Designing a nanobody against the PhiH1 repressor

The target is the PhiH1 repressor from Halobacteria; the chain modelled may be one domain of it.

Target sequence: MSRADDRILEHLSERGPDTPKEMADSGCVRFSRQHINQRCKKLVTYGLLVHLENGVYDITRDGKQYLDGELDARDLEAK

Starting nanobody, numbered like the target straight along the chain: QVQLQESGGGLVQAGGSLRLSCAASGNSDLLYIMGWYRQAPGKEREFVAAINWNGFAYYADSVKGRFTISRDNAKNTVYLQMNSLKPEDTAVYYCASALRSYWGQGTQVTVSS

Co-folded model of the target and the binder:
């Protein structure tokens, strides 16, 4: 897990489905569009995000549980 | 396990409206993000709309402004209100979990000119 990952999950949880471009442009996720895009793809592999279409992502139940402290990221990465 | 059952399809004239329903049963954890997809003859299945547990919705550009997705969490049911229908909306519409692990059988929507 990266520092950007928590910011992405927080943004999607609070503001709904969005793209890496819009997350970067909003100023709420202060990382480059390219970095956000790379992390979104990784978070999908962890089951914390889903890709809806055309670069749009949304947070999953596991992603919400991670933010709430109910799911340990180390358990996801160890797999 | 999740079971998804679509209903509300039919034949409608262009400019008309239909409301699709998707009743879900089974493990509610897998229903956190629900969506609608459609497949026209000879085409690949394409995304239409999705809605998450908080009620945030996302729409494909081709339907934005005409279709509205909603959910009733007490009934585990997702709705797709389709307005201003066009012949190009003709397709089989499928309800799915957003993880695409579970799909309904589909409901036919036919829009005549």
């Amino acid at each position: 897990m990266s520092r950007a990952d928590d910011r992405i999950l927080e943004h999607l949880s609070e503001r709904g489905p969005d793209t890496p471009k819009e997350m970067a442009d909003s100023g709420c996720v202060r990382f480059s569009r390219q970095h956000i895009n790379q992390r979104c793809k990784k978070l999908v592999t962890y089951g914390l995000l889903v890709h809806l279409e055309n670069g749009v992502y949304d947070i999953t139940r596991d992603g919400k549980q991670y933010l709430d402290g109910e799911l340990d990221a180390r358990d996801l990465e160890a797999k | 396990q999740v079971q998804l059952q679509e209903s509300g399809g039919g034949l409608v004239q262009a400019g008309g409206s239909l409301r699709l329903s998707c009743a879900a049963s089974g493990n509610s954890d897998l229903l956190y993000i629900m969506g609608w997809y459609r497949q026209a003859p000879g085409k690949e299945r394409e995304f239409v709309a999705a809605i998450n547990w908080n009620g945030f919705a996302y729409y494909a550009d081709s339907v934005k402004g005409r279709f509205t997705i909603s959910r009733d969490n007490a009934k585990n049911t997702v709705y797709l209100q389709m307005n201003s229908l066009k012949p190009e909306d003709t397709a089989v519409y499928y309800c799915a979990s957003a993880l695409r692990s579970y799909w309904g059988q589909g409901t036919q929507v036919t829009v005549s000119s």

Every structure and every verdict on binding given here is a computed prediction, and nothing has been measured in the laboratory.

1. Design 1 makes two edits to the starting nanobody, D29->S + Y58->F. Predicted affinity falls, so the starting nanobody remains the running best. D29, in CDR1, packs against target R61 and forms a salt bridge with it. Y58, in CDR2, packs on target P17, L52 and V56. The model gives no reliable placement for either new side chain, so their contacts are unknown. Serine has no charge to offer R61, which probably hurts, but the share of the loss due to Y58->F, which removes only a hydroxyl, can't be separated.

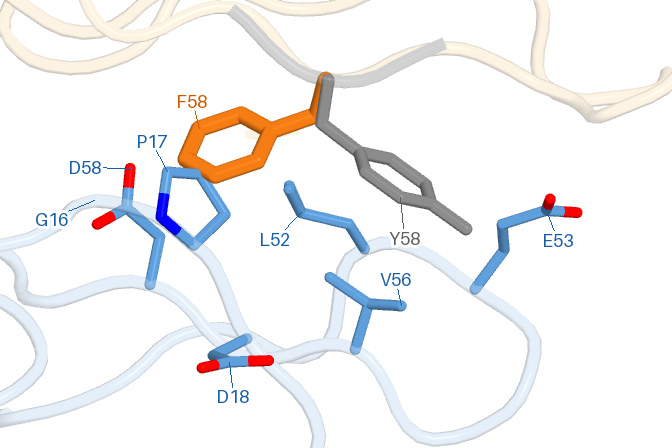
Y58->F in close-up, laid onto the earlier design's pose, with the old side chain gray, the new one orange and target residues, including P17, L52, E53 and V56, in blue. Each close-up shows one of several predicted models, with close polar atoms joined by dashes; some don't hold up in repeat predictions, and the text doesn't count them.

2. Design 2 combines N54->R + Y58->F, both in CDR2. It underperforms the running best in silico, and neither edit is kept. N54 sits at the edge of the interface, making only slight contact with target S13, while Y58 has the same packing on P17, L52 and V56 as before. The pose is again too uncertain to show what replaces these contacts. Arginine brings positive charge to a region where the target already has R15 and K64, a plausible source of repulsion, though the pair of edits was never split.

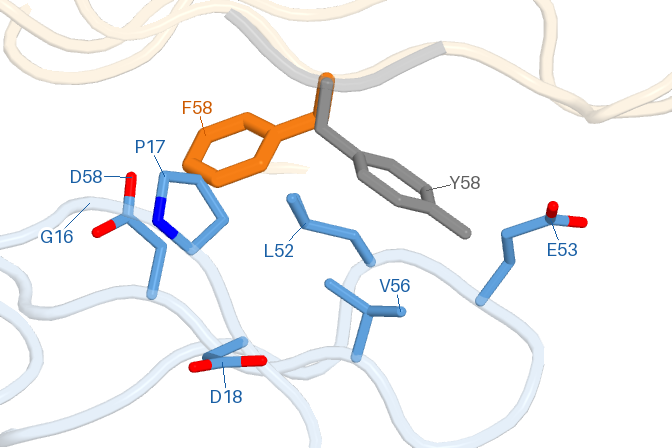
Y58->F in close-up, laid onto the earlier design's pose, with target residues including P17, L52, E53 and V56.

3. Design 3 joins Y32->F in CDR1 to F56->Y in CDR2. The pair is predicted to be deleterious, and the starting nanobody stays in place. Y32 packs on target T60 and R61; F56 lies across R15, G16 and P17, where a helix gives way to a loop. One edit removes a hydroxyl and the other adds one, so both rings keep their aromatic character. The predicted loss may reflect a polar group missing at 32, an unwelcome one at 56, or both. With no dependable pose, the contacts can't decide between them.

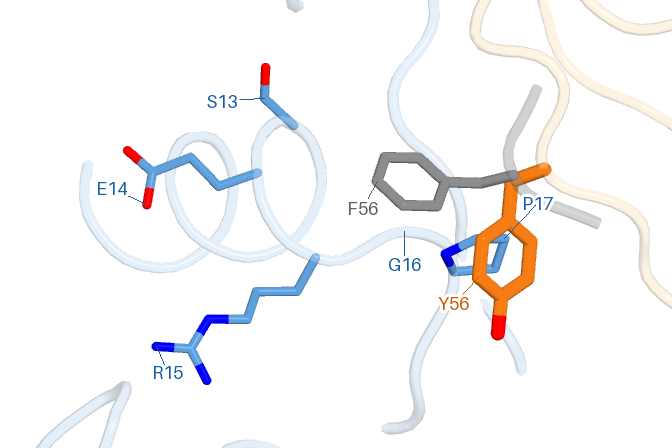
F56->Y in close-up, with target residues S13, E14, R15, G16 and P17.

4. Design 4 is a single edit, A50->D, in CDR2. Predicted affinity is lower than for the running best, and alanine stays. A50 is a small residue packed on target L52, a hydrophobic side chain on a strand. The new aspartate has no trustworthy modelled position, but the chemistry offers a likely reason: a charged group placed against leucine pays a cost for losing water and gets little in return. Because this edit was made alone, the predicted drop belongs to it.

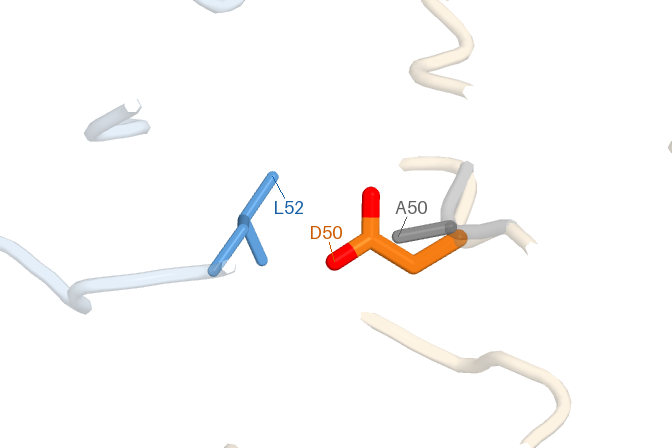
A50->D in close-up, laid onto the earlier design's pose, with target residue L52.

5. Design 5 tests R100->N in CDR3, again alone. It is predicted to destabilize the complex, so R100 is retained. The arginine side chain hydrogen-bonds to the backbone of target H51 and L52. Asparagine is also polar, but it is much shorter and carries no charge, so it probably can't replace what arginine provides. That remains an inference, since the model doesn't place N100 with confidence.

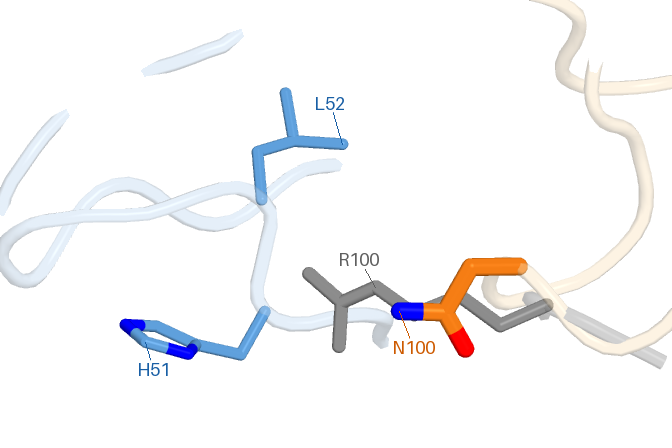
R100->N in close-up, laid onto the earlier design's pose, with target residues H51 and L52.

6. Design 6 pairs Y58->I in CDR2 with L99->Y in CDR3. In silico it does worse than the running best, which is still the starting nanobody. Y58 packs on P17, L52 and V56 of the target, and L99 packs on V50. Isoleucine stays hydrophobic but loses the aromatic ring and the hydroxyl; tyrosine puts a much larger group where leucine had been. Either change could disturb the fit. The new contacts are unresolved, and the two effects can't be told apart.

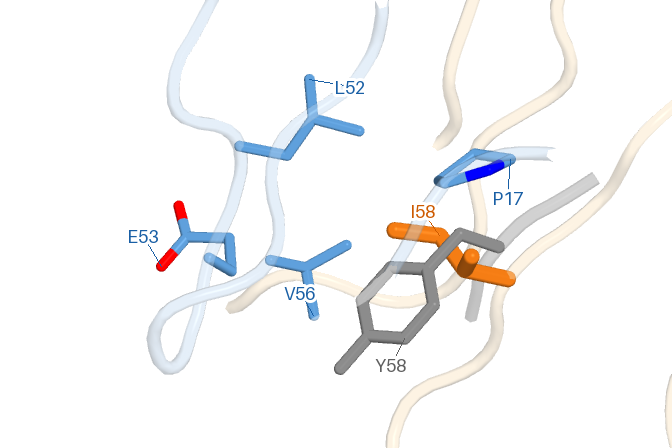
Y58->I in close-up, with target residues P17, L52, E53 and V56.

7. Design 7 changes one CDR2 residue, Y59->H. Predicted affinity rises, and H59 is carried forward in a new running best. Nothing at the interface accounts for this: Y59 has no steady contact with the target, and neither does H59. The benefit, if real, must be indirect, and the contacts don't show how it arises.

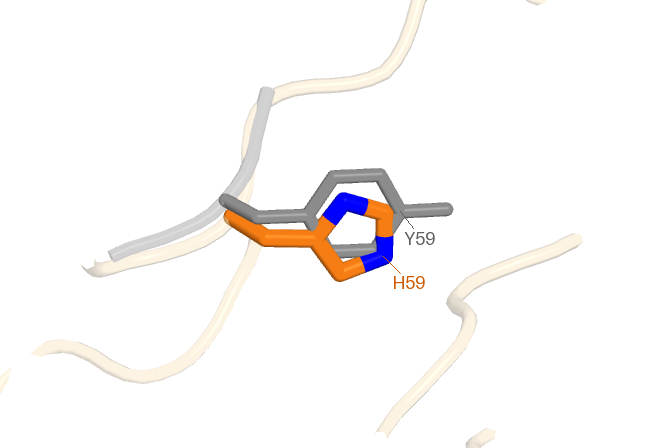
Y59->H in close-up, with no target residue near enough to be drawn.

8. Design 8 adds N52->R in CDR2 to that background. It outperforms the running best in silico and takes its place, so R52 now joins H59. N52 made a hydrogen bond to target D58. R52 forms a salt bridge with D58, packs on S13, and hydrogen-bonds through its side chain to the backbone of L12 and S13. A long, positively charged side chain probably suits this spot because it can pair with the acidic D58 while also reaching the nearby helix.

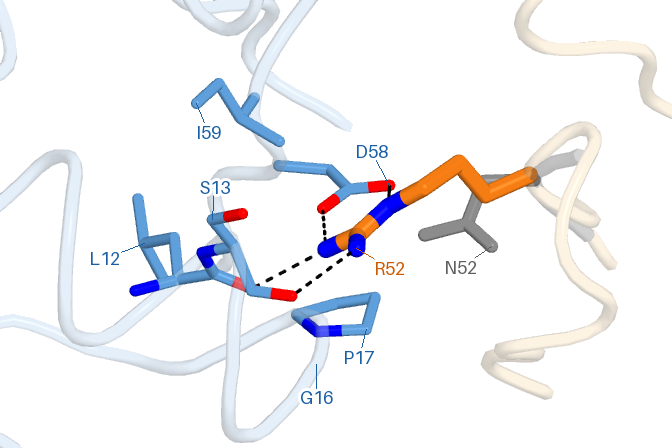
N52->R in close-up, with target residues L12, S13, G16, P17, D58 and I59.

9. Design 9 makes the small change I33->V in CDR1. Predicted affinity falls sharply, and isoleucine is kept. In the running best I33 packs on target D58; V33 packs on V50 instead, while R52 picks up contact with I59. Valine is just one carbon smaller, so the size of the predicted loss is surprising. It suggests that this buried-type position is sensitive to exact side-chain size, although the contacts alone don't explain so large an effect.

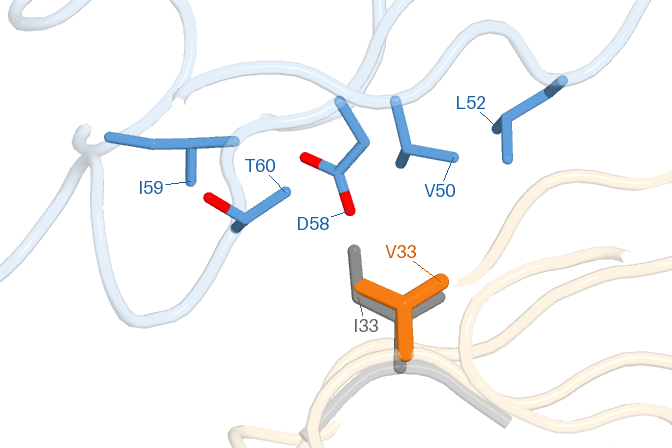
I33->V in close-up, with target residues V50, L52, D58, I59 and T60.

10. Design 10 combines R52->T + A57->G, both in CDR2. The pair is predicted to be strongly deleterious, and the running best keeps R52 and A57. R52 brings the salt bridge to D58 and the contacts with L12 and S13, whereas A57 only grazes P17. Threonine is short and neutral, so it can't form that salt bridge, which is the likelier source of the loss. Glycine may also contribute by loosening the loop. The model offers no firm pose with which to check.

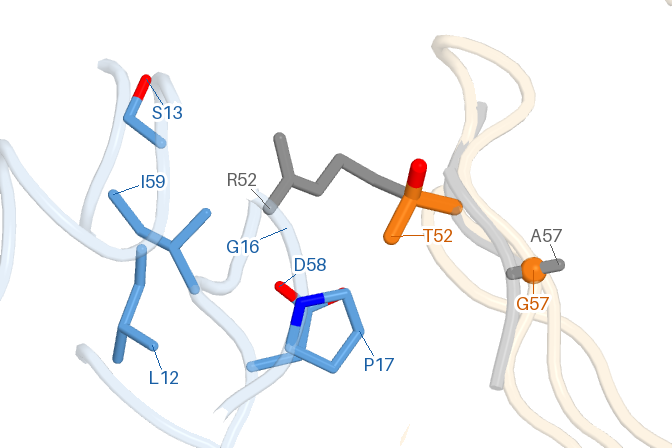
R52->T and A57->G in close-up, laid onto the earlier design's pose, with target residues L12, S13, G16, P17, D58 and I59.

11. Design 11 trims a CDR3 side chain with L99->A. The edit is predicted to be neutral, and the running best carries on with leucine. In this background L99 has only light contact with target V50 and T60, and A99 keeps a light touch on V50 alone. Since leucine was contributing little contact here, shortening it probably had little to take away.

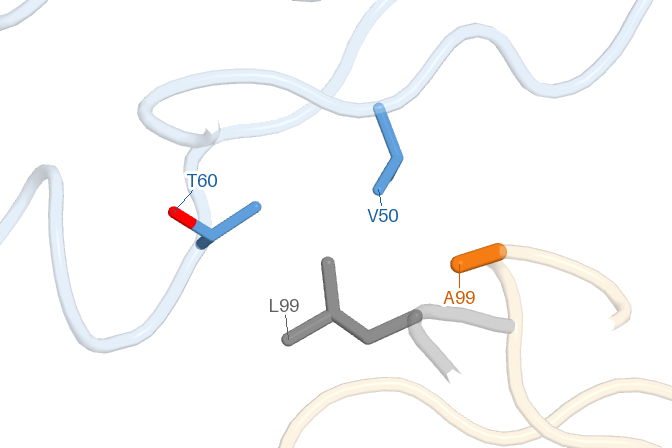
L99->A in close-up, with target residues V50 and T60.

12. Design 12 couples Y32->W in CDR1 with R52->S in CDR2. Predicted affinity is much lower, and both original residues stay. Contact at position 32 actually grows: W32 still packs on T60 and R61, and its side chain gains a hydrogen bond to the backbone of I59. At position 52, serine keeps a hydrogen bond to D58 but loses the salt bridge and the contacts with L12 and S13. The loss of arginine's charge and reach is the more likely cause, although a harmful effect of the bulkier tryptophan can't be excluded.

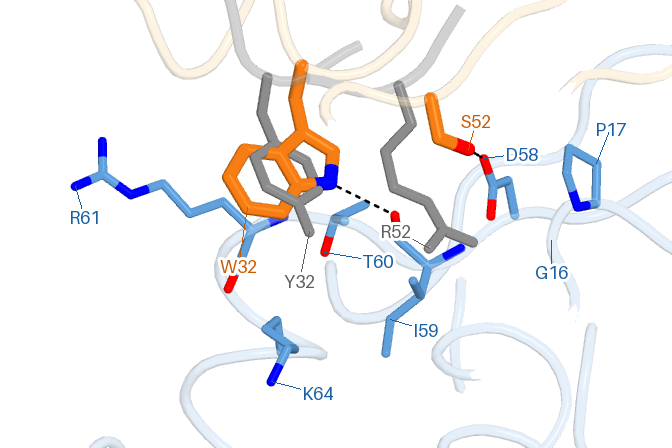
Y32->W and R52->S in close-up, with target residues G16, P17, D58, I59, T60, R61 and K64.

13. Design 13 returns to CDR1 with I33->Y. It is predicted to destabilize the complex severely, so I33 remains. The isoleucine packs on target D58, among neighbours that include V50 and L52. Tyrosine is far larger and adds a polar hydroxyl, and it probably doesn't fit the space that isoleucine fills. No confident arrangement emerges for the new side chain, so a clash is a guess rather than something the model shows.

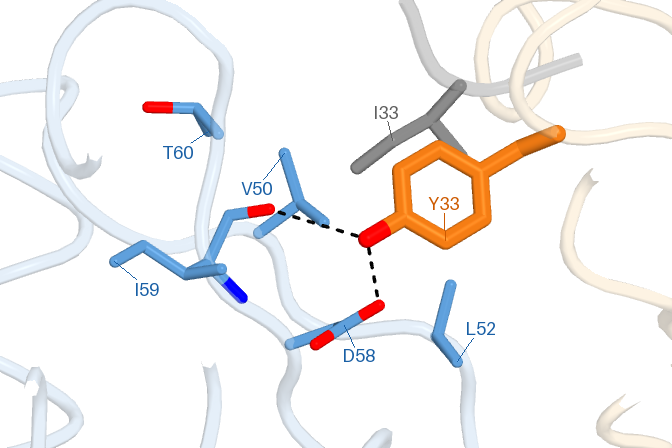
I33->Y in close-up, with target residues V50, L52, D58, I59 and T60.

14. Design 14 introduces two acids, L30->D in CDR1 and N54->E in CDR2. The pair is predicted to be beneficial, and both edits enter the running best alongside H59 and R52. Neither L30 nor D30 has steady contact with the target. N54 had none in this background either, but E54 comes lightly against K64. Y32 now packs on K64 too, while R52 lies near that lysine with the same charge. Negative charge close to K64 is a reasonable explanation for the gain, but the edits were not tested separately.

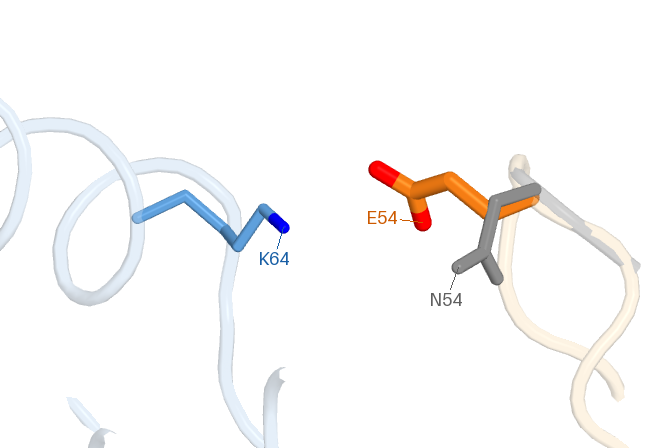
N54->E in close-up, with target residue K64.

15. Design 15 puts together Y32->R in CDR1 and L99->S in CDR3. It falls far below the running best in silico, and neither edit is kept. Y32 packs on T60, R61 and K64 of the target; L99 packs on V50. Arginine at 32 sets a positive charge beside two others, so repulsion is a likely contributor. Serine also gives up hydrophobic contact with V50, and its share of the loss is unknown. The model can't position either replacement reliably.

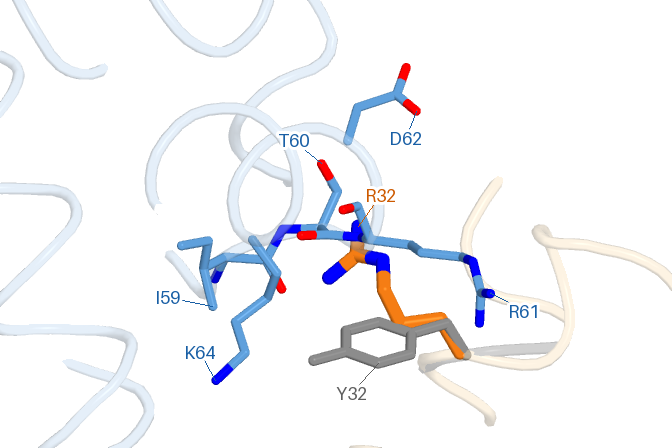
Y32->R in close-up, laid onto the earlier design's pose, with target residues I59, T60, R61, D62 and K64.

16. Design 16 makes two conservative-looking edits, D29->E in CDR1 and A50->V in CDR2. Predicted affinity drops steeply, and D29 and A50 stay. E29 keeps its negative charge but only brushes R61, without the salt bridge. V50 of the binder packs on target P17 and L52. Around them the interface shifts: Y32 loses K64 and F47 loses L52 and E53, while I33 gains L52, Y37 gains E53 and Y58 gains D18. The extra bulk of glutamate, valine or both probably forces this rearrangement; which matters more is unresolved.

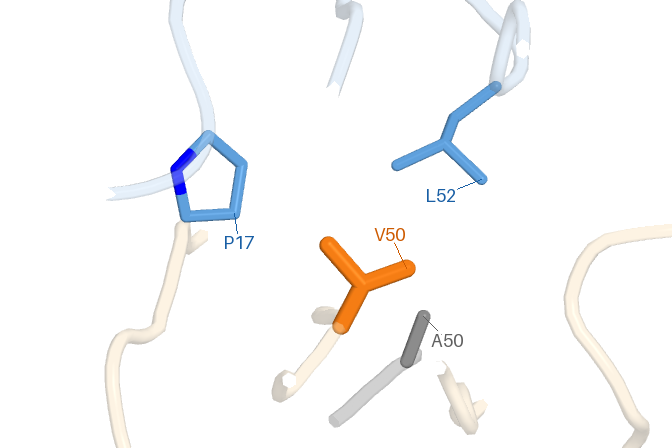
A50->V in close-up, with target residues P17 and L52.

17. Design 17 tries I33->L in CDR1. It underperforms the running best in silico, and isoleucine holds its place. Contact moves from target D58 to V50. Elsewhere F56 loses its packing on E14, and binder D61 comes close to target E53, two like charges, even as its backbone hydrogen-bonds to that residue. Leucine matches isoleucine in size and greasiness but branches differently, so side-chain shape probably matters here as well.

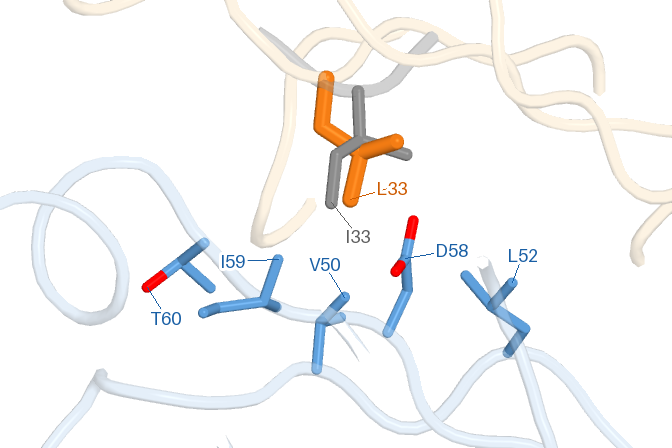
I33->L in close-up, with target residues V50, L52, D58, I59 and T60.

18. Design 18 combines A57->T in CDR2 with R100->K in CDR3. Predicted affinity is higher than for the running best, and both edits are carried forward. The contacts give little explanation. T57 brushes P17 just as A57 did. R100 was already only lightly touching H51 and L52 in this background, and K100 has no steady contact at all. Lysine does preserve the positive charge, which may be why the swap is tolerated, but the source of the gain is unclear and can't be assigned to either edit.

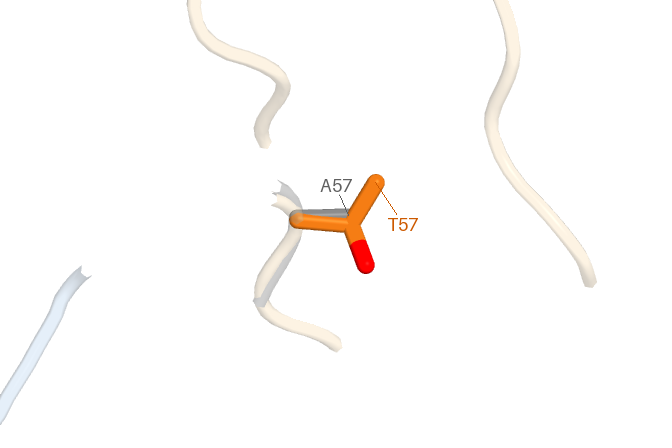
A57->T in close-up, with no target residue near enough to be drawn.

19. Design 19 replaces the CDR2 arginine in a single edit, R52->G. It is predicted to be deleterious, and R52 is retained. Arginine's salt bridge to D58, its packing on S13 and its hydrogen bonds to the backbone of L12 and S13 all disappear, as does its uneasy closeness to K64. G52 has no steady contact with the target, and binder D29 now lies near target D62, a like charge. With no side chain, glycine can't supply the lost interactions, the likeliest reason for the predicted drop.

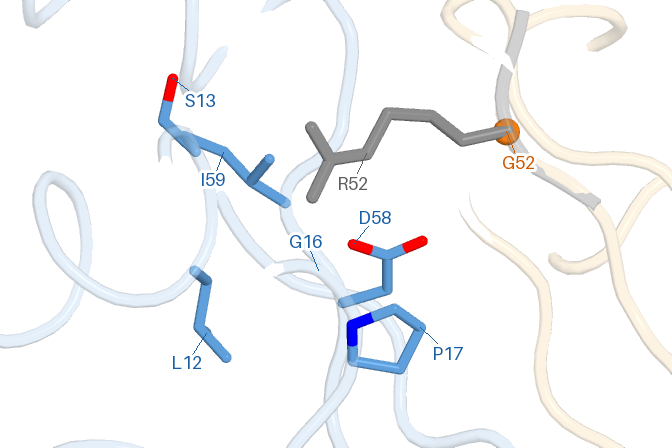
R52->G in close-up, with target residues L12, S13, G16, P17, D58 and I59.

The overall best is therefore design 18, which carries Y59->H, N52->R, L30->D, N54->E, A57->T and R100->K. It is predicted to bind far better than the starting nanobody, and its modelled interface is confident. In that model E54 forms a full salt bridge with target K64, and Y58 hydrogen-bonds to E53.

Final design: QVQLQESGGGLVQAGGSLRLSCAASGNSDDLYIMGWYRQAPGKEREFVAAIRWEGFTYHADSVKGRFTISRDNAKNTVYLQMNSLKPEDTAVYYCASALKSYWGQGTQVTVSS

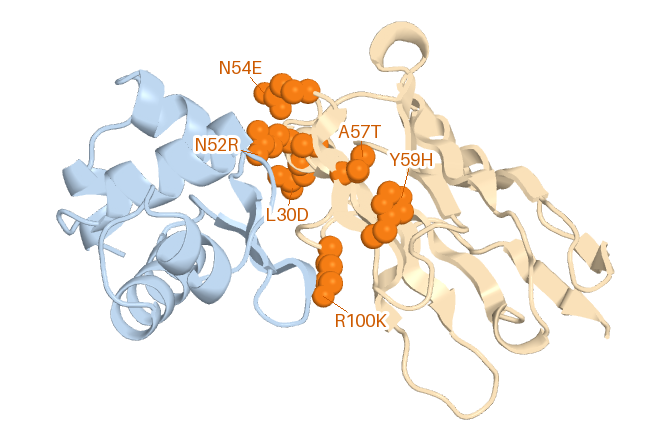
The whole final complex, with the target pale blue, the binder pale orange and the side chains that differ from the start shown as orange spheres.

What this target wants from a binder

The predictions favor a greasy centre surrounded by well-matched charges. The clearest lesson is at position 52, where a long, positive side chain can pair with target D58 and reach L12 and S13. Arginine improves on asparagine when changed alone, and glycine loses ground when changed alone; threonine and serine also fare badly, though each came with a second edit.

Position 33 calls for isoleucine against D58 and V50. Valine, leucine and tyrosine, each tested alone, all lower predicted affinity. Position 50 should stay small and uncharged beside L52: aspartate is unfavorable by itself, and valine is suspect, though it was tried only with D29->E.

Aspartate at 29 suits R61, and tyrosine at 32 suits the T60, R61 and K64 surface. Every replacement at these two positions lost, but always in company. The same caution applies to keeping tyrosine at 58, over P17, L52 and V56, and phenylalanine at 56, near R15 and G16. F47 packs on L52 and E53 but was never varied.

Near K64, an acid at 54 looks better than a base, although neither was tested alone. Position 99 tolerates alanine, so its contact with V50 seems less demanding. At 100, asparagine hurts on its own while lysine is acceptable alongside A57->T, so a positive charge is the safer choice. The gain from histidine at 59 has no visible contact behind it and is best treated as an observation, not a rule.

Above all, the predictions advise against adding positive charge beside R61 and K64, putting charge against L52, or reshaping the side chain at 33.